# A helical minibinder for a CopZ zinc binding domain

Let me begin with a tyrosine. It sat in a loop of our target, a CopZ zinc binding domain-containing protein from an unclassified Candidatus Omnitrophota bacterium, offering both an aromatic face and a hydroxyl group to a 74-residue minibinder. Every structure and binding effect I describe was computed, and none was measured.

The target sequence: MQTASCCEFHPPTVCGPAQCPACGTLGKPVKRITLGALLKPEARSRIPLQEEFCFCRMATCEIVYFREGEAPFRKDDLGVRVGLKEPQDPTVPVCYCFGWTPQKIRAEIEATGQSTAIEQIKAQVKASNCYCEVTNPQGSCCLGNVAKAVQEALAATRVKGGERR

The starting binder: QSLKQKYLELLIKEAVLTYKNAKKLYKKLIKMKKNGKKFNISKKQIKFLEKEQYKMPKEHRKLIKKIIKILKKQ

A model of the two together, with the target as the first chain:
Amino acid sequence: MQTASCCEFHPPTVCGPAQCPACGTLGKPVKRITLGALLKPEARSRIPLQEEFCFCRMATCEIVYFREGEAPFRKDDLGVRVGLKEPQDPTVPVCYCFGWTPQKIRAEIEATGQSTAIEQIKAQVKASNCYCEVTNPQGSCCLGNVAKAVQEALAATRVKGGERR
Amino acid sequence: QSLKQKYLELLIKEAVLTYKNAKKLYKKLIKMKKNGKKFNISKKQIKFLEKEQYKMPKEHRKLIKKIIKILKKQ
């Protein structure tokens, strides 16, 4: 007969995003495997056994991962930089699997008039080469963030062109 | 080390924690086998699973044994 011990781990269901304990922003769901992949070794020992966590979307907030009743994880606890937390640095990735940065997107648009980032990422997803669960701090598909970066880069190009008149 | 190999290694570590995680790894391996893809999993990782299997309930252990068998056959 098995006891209800640590060897029978059954993560509770998270009933939607919780609010960040520092900034109050509604979090986005993220899985434990993402925390295990991206936290520094010294922070990994305090990852709870529960499966579901929340990612804090507020750019100015130091909290990256949180869960009700648990100590949160801050930017300094991660072994990678979080692009949503550093929107002014164009060298931090928007797509970690395939190395897309705002800088790379802008350079391509300036050179060719368009971006191939979305097309290339979709092709890799179709080929089952997507590993966002263990590369993206958000633990999810990067296409939304990449699309936003492409639109921002295209808009910046149009403003420069209009000002030249 | 490829991102695929890093992902599989993390799935192996998570697989010993819960039955649900073991099922996730098993399904991934079956899909890869059907697609003719090889598993570049070290003997160290296989030995880890062999040691950890005795620390989990019966149904979880059965699934880990299936995973070990798949990884050894490559």

That tyrosine was the target's Tyr131, and the binder's first helix lay against it and the target's Ile33, Ala37 and Val134. Around these stood the target's charged Lys31, Arg32, Glu51 and Glu133. At each step, a script mutated the best design so far, which I'll call the incumbent.

## Step 1: E14D

The binder's Glu14, in the first helix, formed a salt bridge with the target's Arg32 and leaned on Ile33, with the like charge of Glu51 nearby. The E14D variant showed poorer predicted binding and was dropped.

Aspartate kept the salt bridge and escaped Glu51, but lost Ile33. Glutamate's extra methylene probably mattered, supplying nonpolar contact along with the charge.

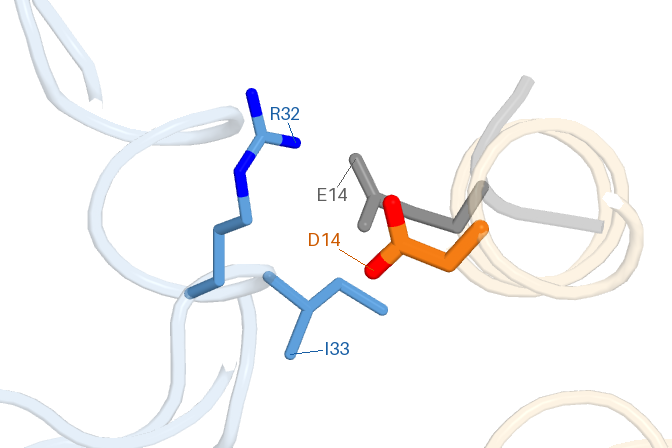
E14D beside the target's Arg32 and Ile33, with the old side chain in gray, the new one in orange and target residues in blue. Each close-up shows one of several predicted models, with close polar atoms joined by dashes; the text follows the consensus of the predictions, so the two can differ.

## Step 2: K4M + K24Y

The binder's Lys4, in the first helix, rested on the target's Tyr131, while Lys24, in the second, made a salt bridge with Glu133. Predicted binding after K4M + K24Y was stronger, and this became the incumbent.

Met4 stayed on Tyr131. Tyr24 hydrogen bonded to the target's Glu133 and lay against its Lys31, plausibly a better neighbor for a ring than for another positive charge. Elsewhere, the binder's Thr18 and Asn35 gained hydrogen bonds to the target's Glu51 and Ser128, though Leu10 lost touch with Val134. This step alone could not divide the credit between the mutations.

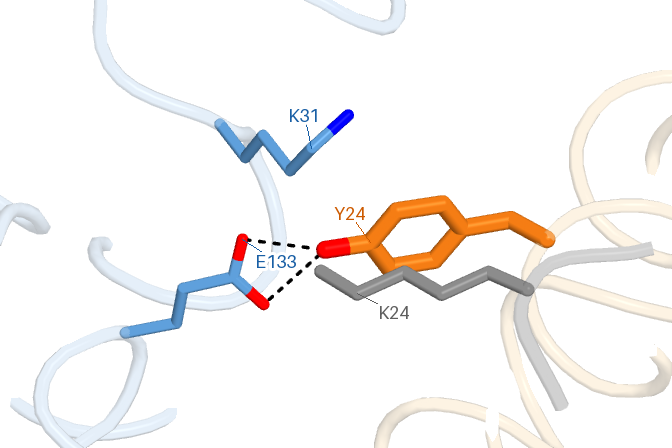
K24Y with the target's Lys31 and Glu133.

## Step 3: Y24H

The binder's new Tyr24 spanned the target's Lys31 and Glu133. If I had to sum up the prediction for Y24H in a word, it would be worse, so tyrosine stayed.

Histidine still hydrogen bonded to Glu133, but no longer reached Lys31, and the binder's Lys37 lost a hydrogen bond to the backbone of the target's Ser128. The smaller ring apparently did only part of the job.

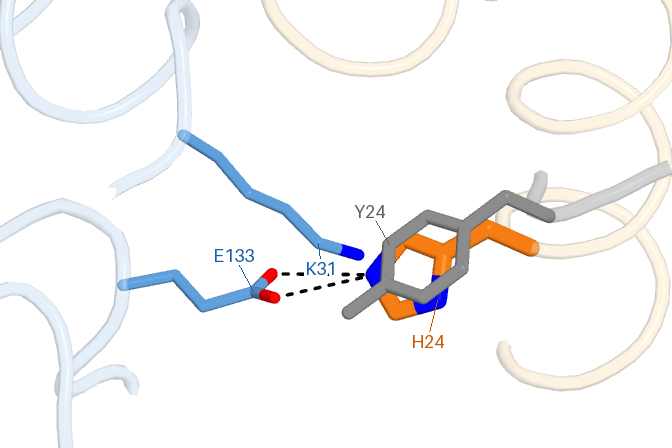
Y24H with the target's Lys31 and Glu133.

## Step 4: Y24E

Here the same Tyr24, its ring on the target's Lys31 and its hydroxyl at Glu133, became an acid. Y24E was predicted to render the binder less potent than the incumbent and was set aside.

You might have expected glutamate to pair with Lys31, but it found no lasting partner, perhaps because Glu133 repelled it. A new salt bridge from the binder's Lys28 to Glu133 was not enough to compensate.

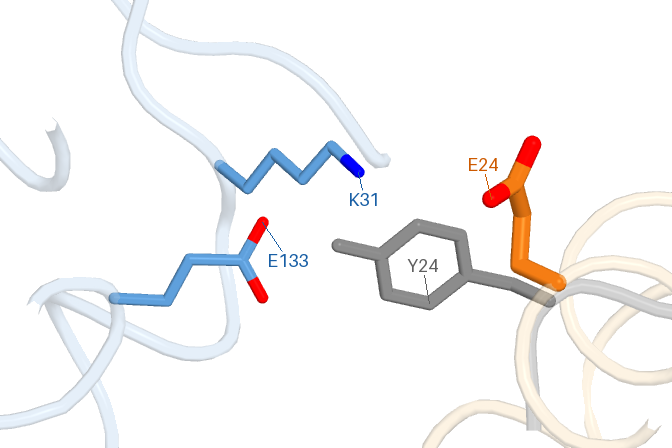
Y24E with the target's Lys31 and Glu133.

## Step 5: K6L

The binder's Lys6, in the first helix, had no consistent contact with the target. The K6L variant showed better predicted binding and took over as incumbent.

Leu6 only grazed the target's Ala37. Meanwhile, the binder's Tyr24 settled more closely against Glu133, and Glu14 again sat near the target's Glu51. Leucine may have extended the nonpolar face or steadied the helix, since so light a touch hardly explained the gain.

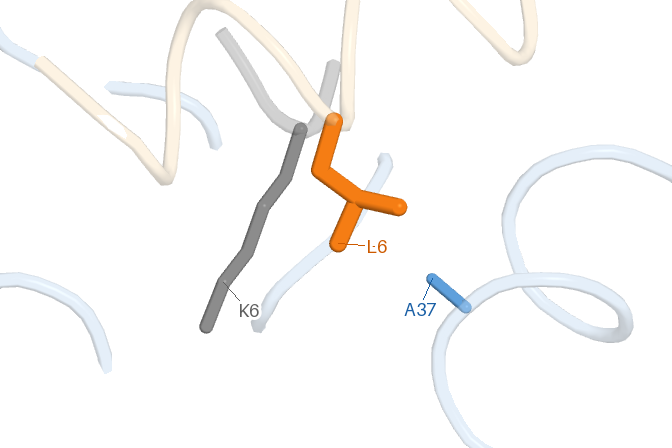
K6L with the target's Ala37.

## Step 6: M32V

The binder's Met32, in the second helix, just brushed the target's Tyr131. Predicted binding after M32V was much weaker, and methionine stayed.

Valine made no regular contact with the target, but that small loss seemed insufficient to explain the result. Short and branched at its beta carbon, valine suits helices poorly and may have disturbed the binder's own structure.

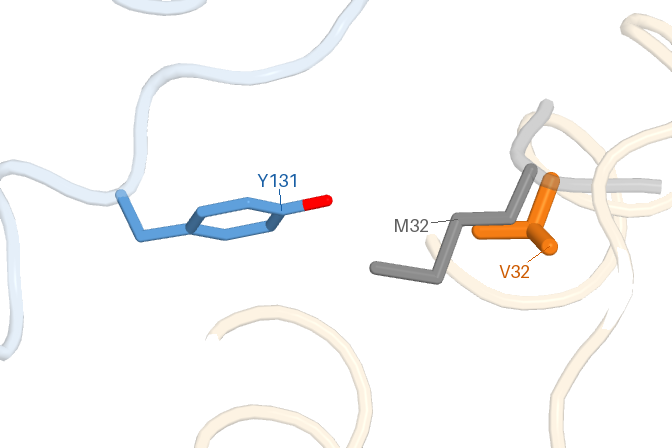
M32V with the target's Tyr131.

## Step 7: L17F + K28V

The binder's Leu17, in the first helix, lightly touched the target's Arg32 and Glu51, while Lys28, in the second, had no stable partner there. In a word, the forecast for L17F + K28V was worse, and neither was kept.

Phe17 skimmed the target's Arg32 and Leu49, and Val28 stayed out of contact. The bigger ring bought little and valine may have weakened the helix, but the contacts did not identify a cause.

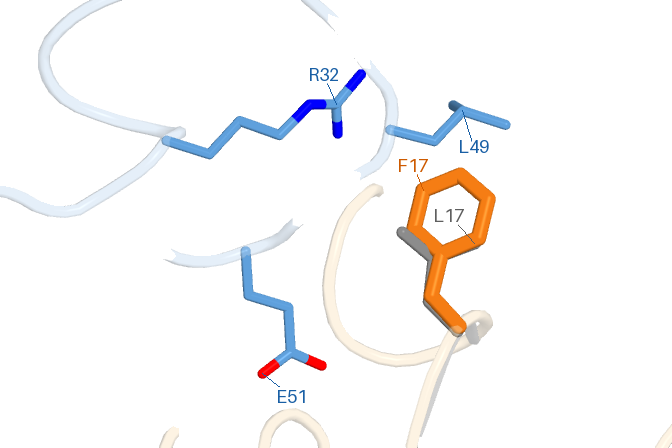
L17F with the target's Arg32, Leu49 and Glu51.

## Step 8: Y7P + K28L

The binder's Tyr7, in the first helix, nestled among the target's Ile33, Tyr131, Glu133 and Val134 and hydrogen bonded to Glu133. Lys28 still lacked a partner. Y7P + K28L was expected to leave the binder far less potent, so the incumbent stood.

The variant could not be reliably placed on the target. I suspected proline, which removed a central ring and put a helix breaker in its place, although K28L was never tested separately.

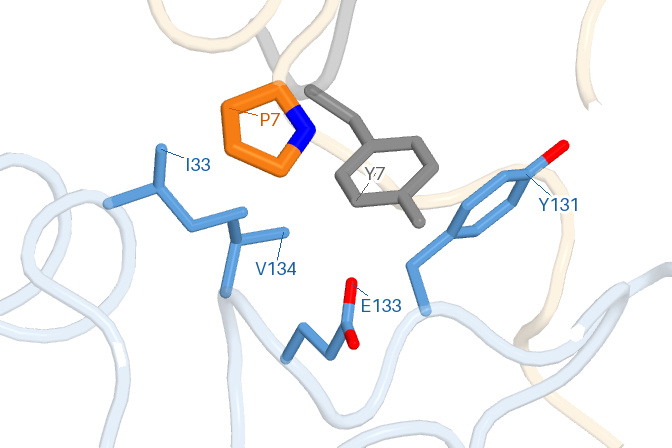
Y7P, laid onto the earlier design's pose, with the target's Ile33, Tyr131, Glu133 and Val134.

## Step 9: L10I + E14Q

In the binder's first helix, Leu10 covered the target's Ile33 and Ala37, and Glu14 paired with Arg32 while touching Ile33. The L10I + E14Q variant showed far poorer predicted binding and was discarded.

No trustworthy binding arrangement emerged. Glutamine lacks the charge for a salt bridge, and isoleucine branches closer to the backbone than leucine, so either could have upset this patch.

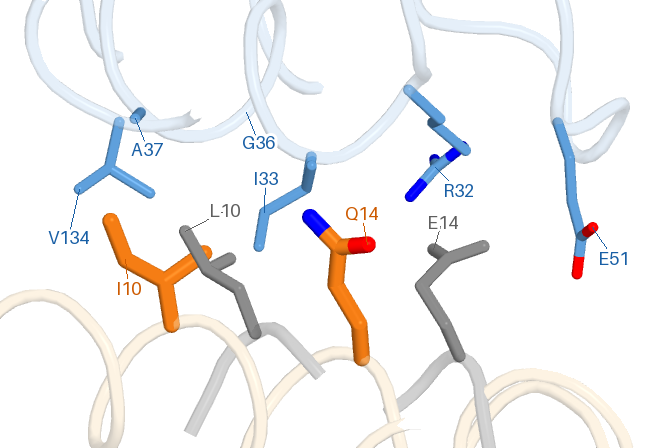
L10I + E14Q with the target's Arg32, Ile33, Gly36, Ala37, Glu51 and Val134.

## Step 10: L10Y + N21D

The binder's Leu10 sat on the target's Ile33 and Ala37, and Asn21, in the second helix, hydrogen bonded to Glu51. Modelled binding after L10Y + N21D was much weaker, and the incumbent held.

Tyr10 kept both contacts and added the target's Gly36, including a hydrogen bond to its backbone. Asp21, however, traded a hydrogen bond for a negative charge beside Glu51. Repulsion was a likely contributor, though the bulkier tyrosine may also have fitted poorly.

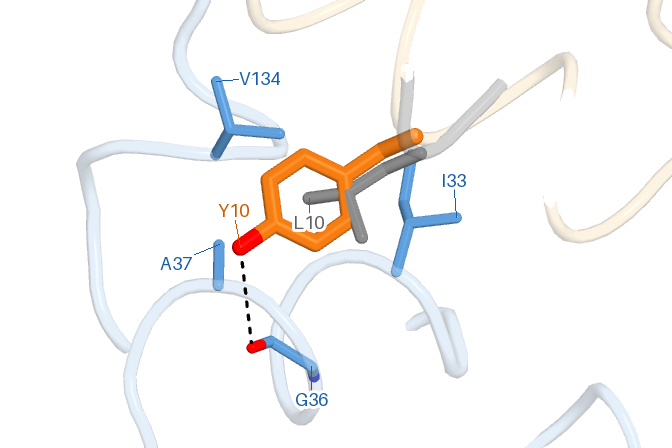
L10Y with the target's Ile33, Gly36, Ala37 and Val134.

## Step 11: T18S + Y24K

The binder's Thr18, in the loop after the first helix, by now only brushed the target's Glu51, while Tyr24 engaged Lys31 and Glu133. My summary of the prediction for T18S + Y24K would be much worse, and the pair was rejected.

Ser18 hydrogen bonded to Glu51, and Lys24 restored the original salt bridge with Glu133 but gave up the target's Lys31. Those polar links looked reasonable, so I inferred that the missing ring mattered, without being able to clear serine.

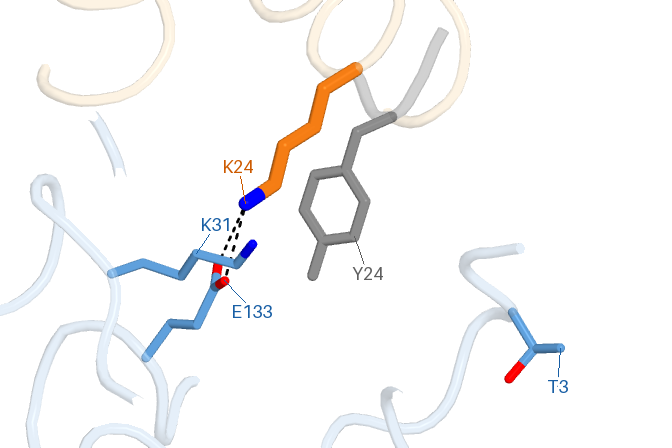
Y24K with the target's Thr3, Lys31 and Glu133.

## Step 12: L3P + M4Q

Near the start of the binder's first helix, Leu3 lay against the target's Tyr131 and Thr135, and Met4 against Tyr131. L3P + M4Q was predicted to make the binder more potent, and it became the incumbent.

Pro3 retained both contacts, Gln4 added a hydrogen bond to Tyr131 while still lying against it, and Leu6 closed in on the target's Ala37. Proline is often comfortable in a helix's first turn, where its missing backbone hydrogen is not needed. Either mutation, or both, could have brought the gain.

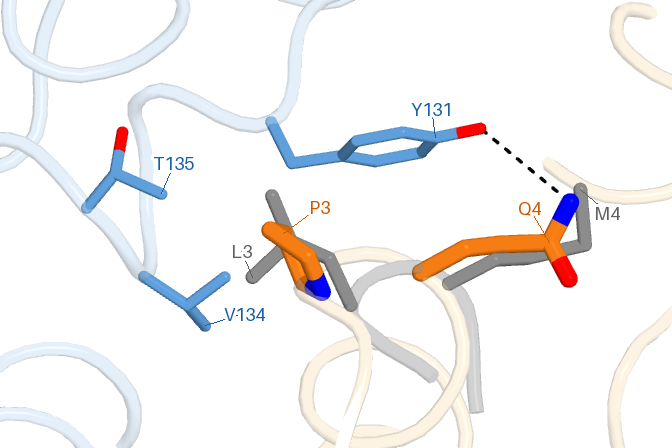
L3P + M4Q with the target's Tyr131, Val134 and Thr135.

## Step 13: K31N + K37Y

The binder's own Lys31, in the second helix, grazed the target's Ser128. Its Lys37, in the following loop, rested on Ser128 and hydrogen bonded to Asn129. The K31N + K37Y variant showed poorer computed binding and was not kept.

Asn31 lost contact, whereas Tyr37 lay along the target's Ala127, Ser128 and Asn129, with hydrogen bonds to the backbone of Ala127 and Asn129. These richer contacts did not explain the decline.

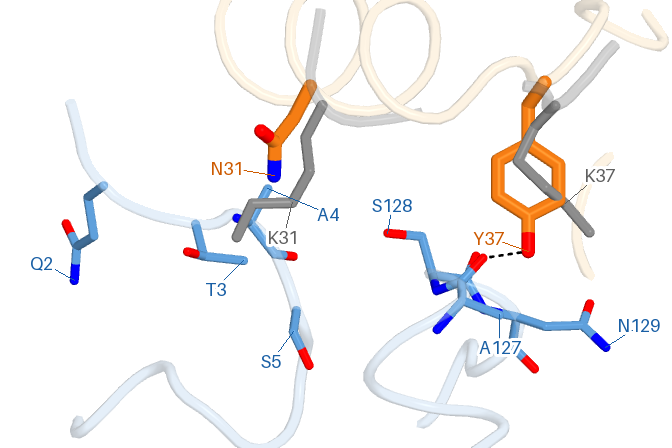
K31N + K37Y with target residues including Ala127, Ser128 and Asn129.

## Step 14: L10I + K37S

The binder's Leu10 met the target's Ile33 and Ala37, and Lys37 met Ser128 and Asn129. Predicted binding after L10I + K37S was far weaker, leaving the incumbent in place.

The position of this variant on the target was uncertain. Serine may have been too short to replace lysine, but the same uncertainty had accompanied L10I in step 9, casting suspicion on isoleucine.

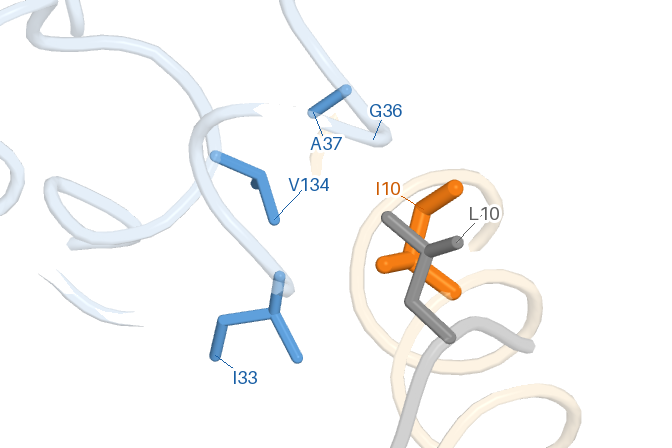
L10I with the target's Ile33, Gly36, Ala37 and Val134.

## Step 15: Y24A

The binder's Tyr24 still lay against the target's Lys31 and Glu133, hydrogen bonding to the latter. The one-word prediction for Y24A was worse, and tyrosine remained.

Alanine reached neither residue, and the binder's Leu11 also lost the target's Ile33. Like the histidine, glutamate and lysine variants, this suggested that the position rewarded spanning both neighbors.

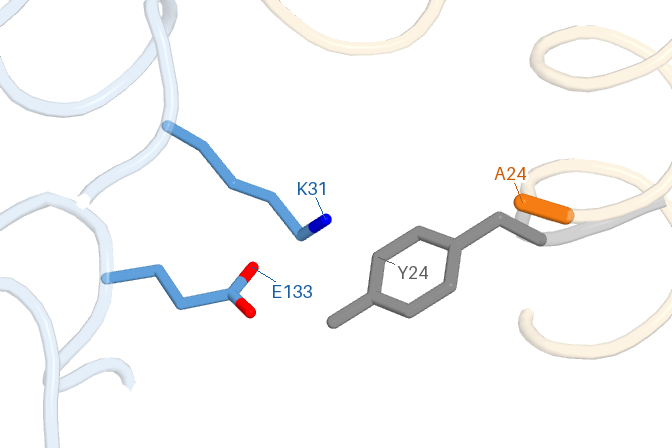
Y24A with the target's Lys31 and Glu133.

## Step 16: L10I + N21D

The binder's Leu10 contacted the target's Ile33 and Ala37, and Asn21 hydrogen bonded to Glu51. L10I + N21D was expected to render the binder far less potent and was abandoned.

Again, no dependable placement was found. That happened whenever L10I appeared, suggesting that leucine's shape mattered. Still, isoleucine was never tried alone, and N21D had also featured in the large decline of step 10.

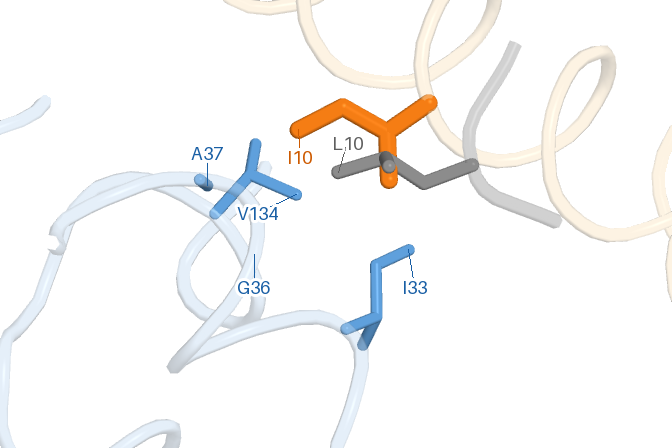
L10I with the target's Ile33, Gly36, Ala37 and Val134.

## What the target wanted

The best design came from step 12 and differed from the start by L3P + K4Q + K6L + K24Y. It was predicted to bind far better than the starting binder, with a confidently modelled interface.

Its sequence: QSPQQLYLELLIKEAVLTYKNAKYLYKKLIKMKKNGKKFNISKKQIKFLEKEQYKMPKEHRKLIKKIIKILKKQ

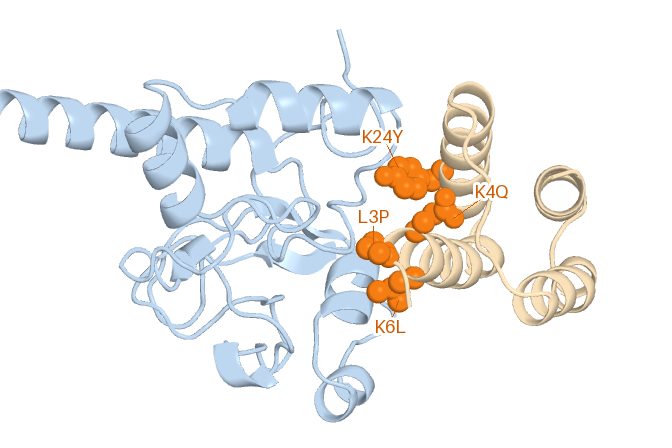
The whole final complex, with the target in pale blue, the binder in pale orange and side chains that differ from the start as orange spheres.

So what should you take home? The predictions favored a first helix carrying leucines at binder positions 6, 10 and 11 over the target's Ile33 and Ala37, with Tyr7 among Ile33, Tyr131, Glu133 and Val134. They favored the binder's Pro3 and Gln4, as a pair, against the target's Tyr131, and an acid at position 14 long enough to touch Ile33 while pairing with Arg32.

Beyond that helix, they favored tyrosine at binder position 24, spanning the target's Lys31 and Glu133, and methionine over valine at 32. The best design also kept the neutral Asn21 bonded to the target's Glu51, with Asn35 and Lys37 holding Ser128 and Asn129.

The single mutations argued against shortening the side chains at binder positions 14, 24 and 32. Less directly, the paired ones argued against proline at 7, isoleucine at 10 and an acid at 21, beside the target's Glu51.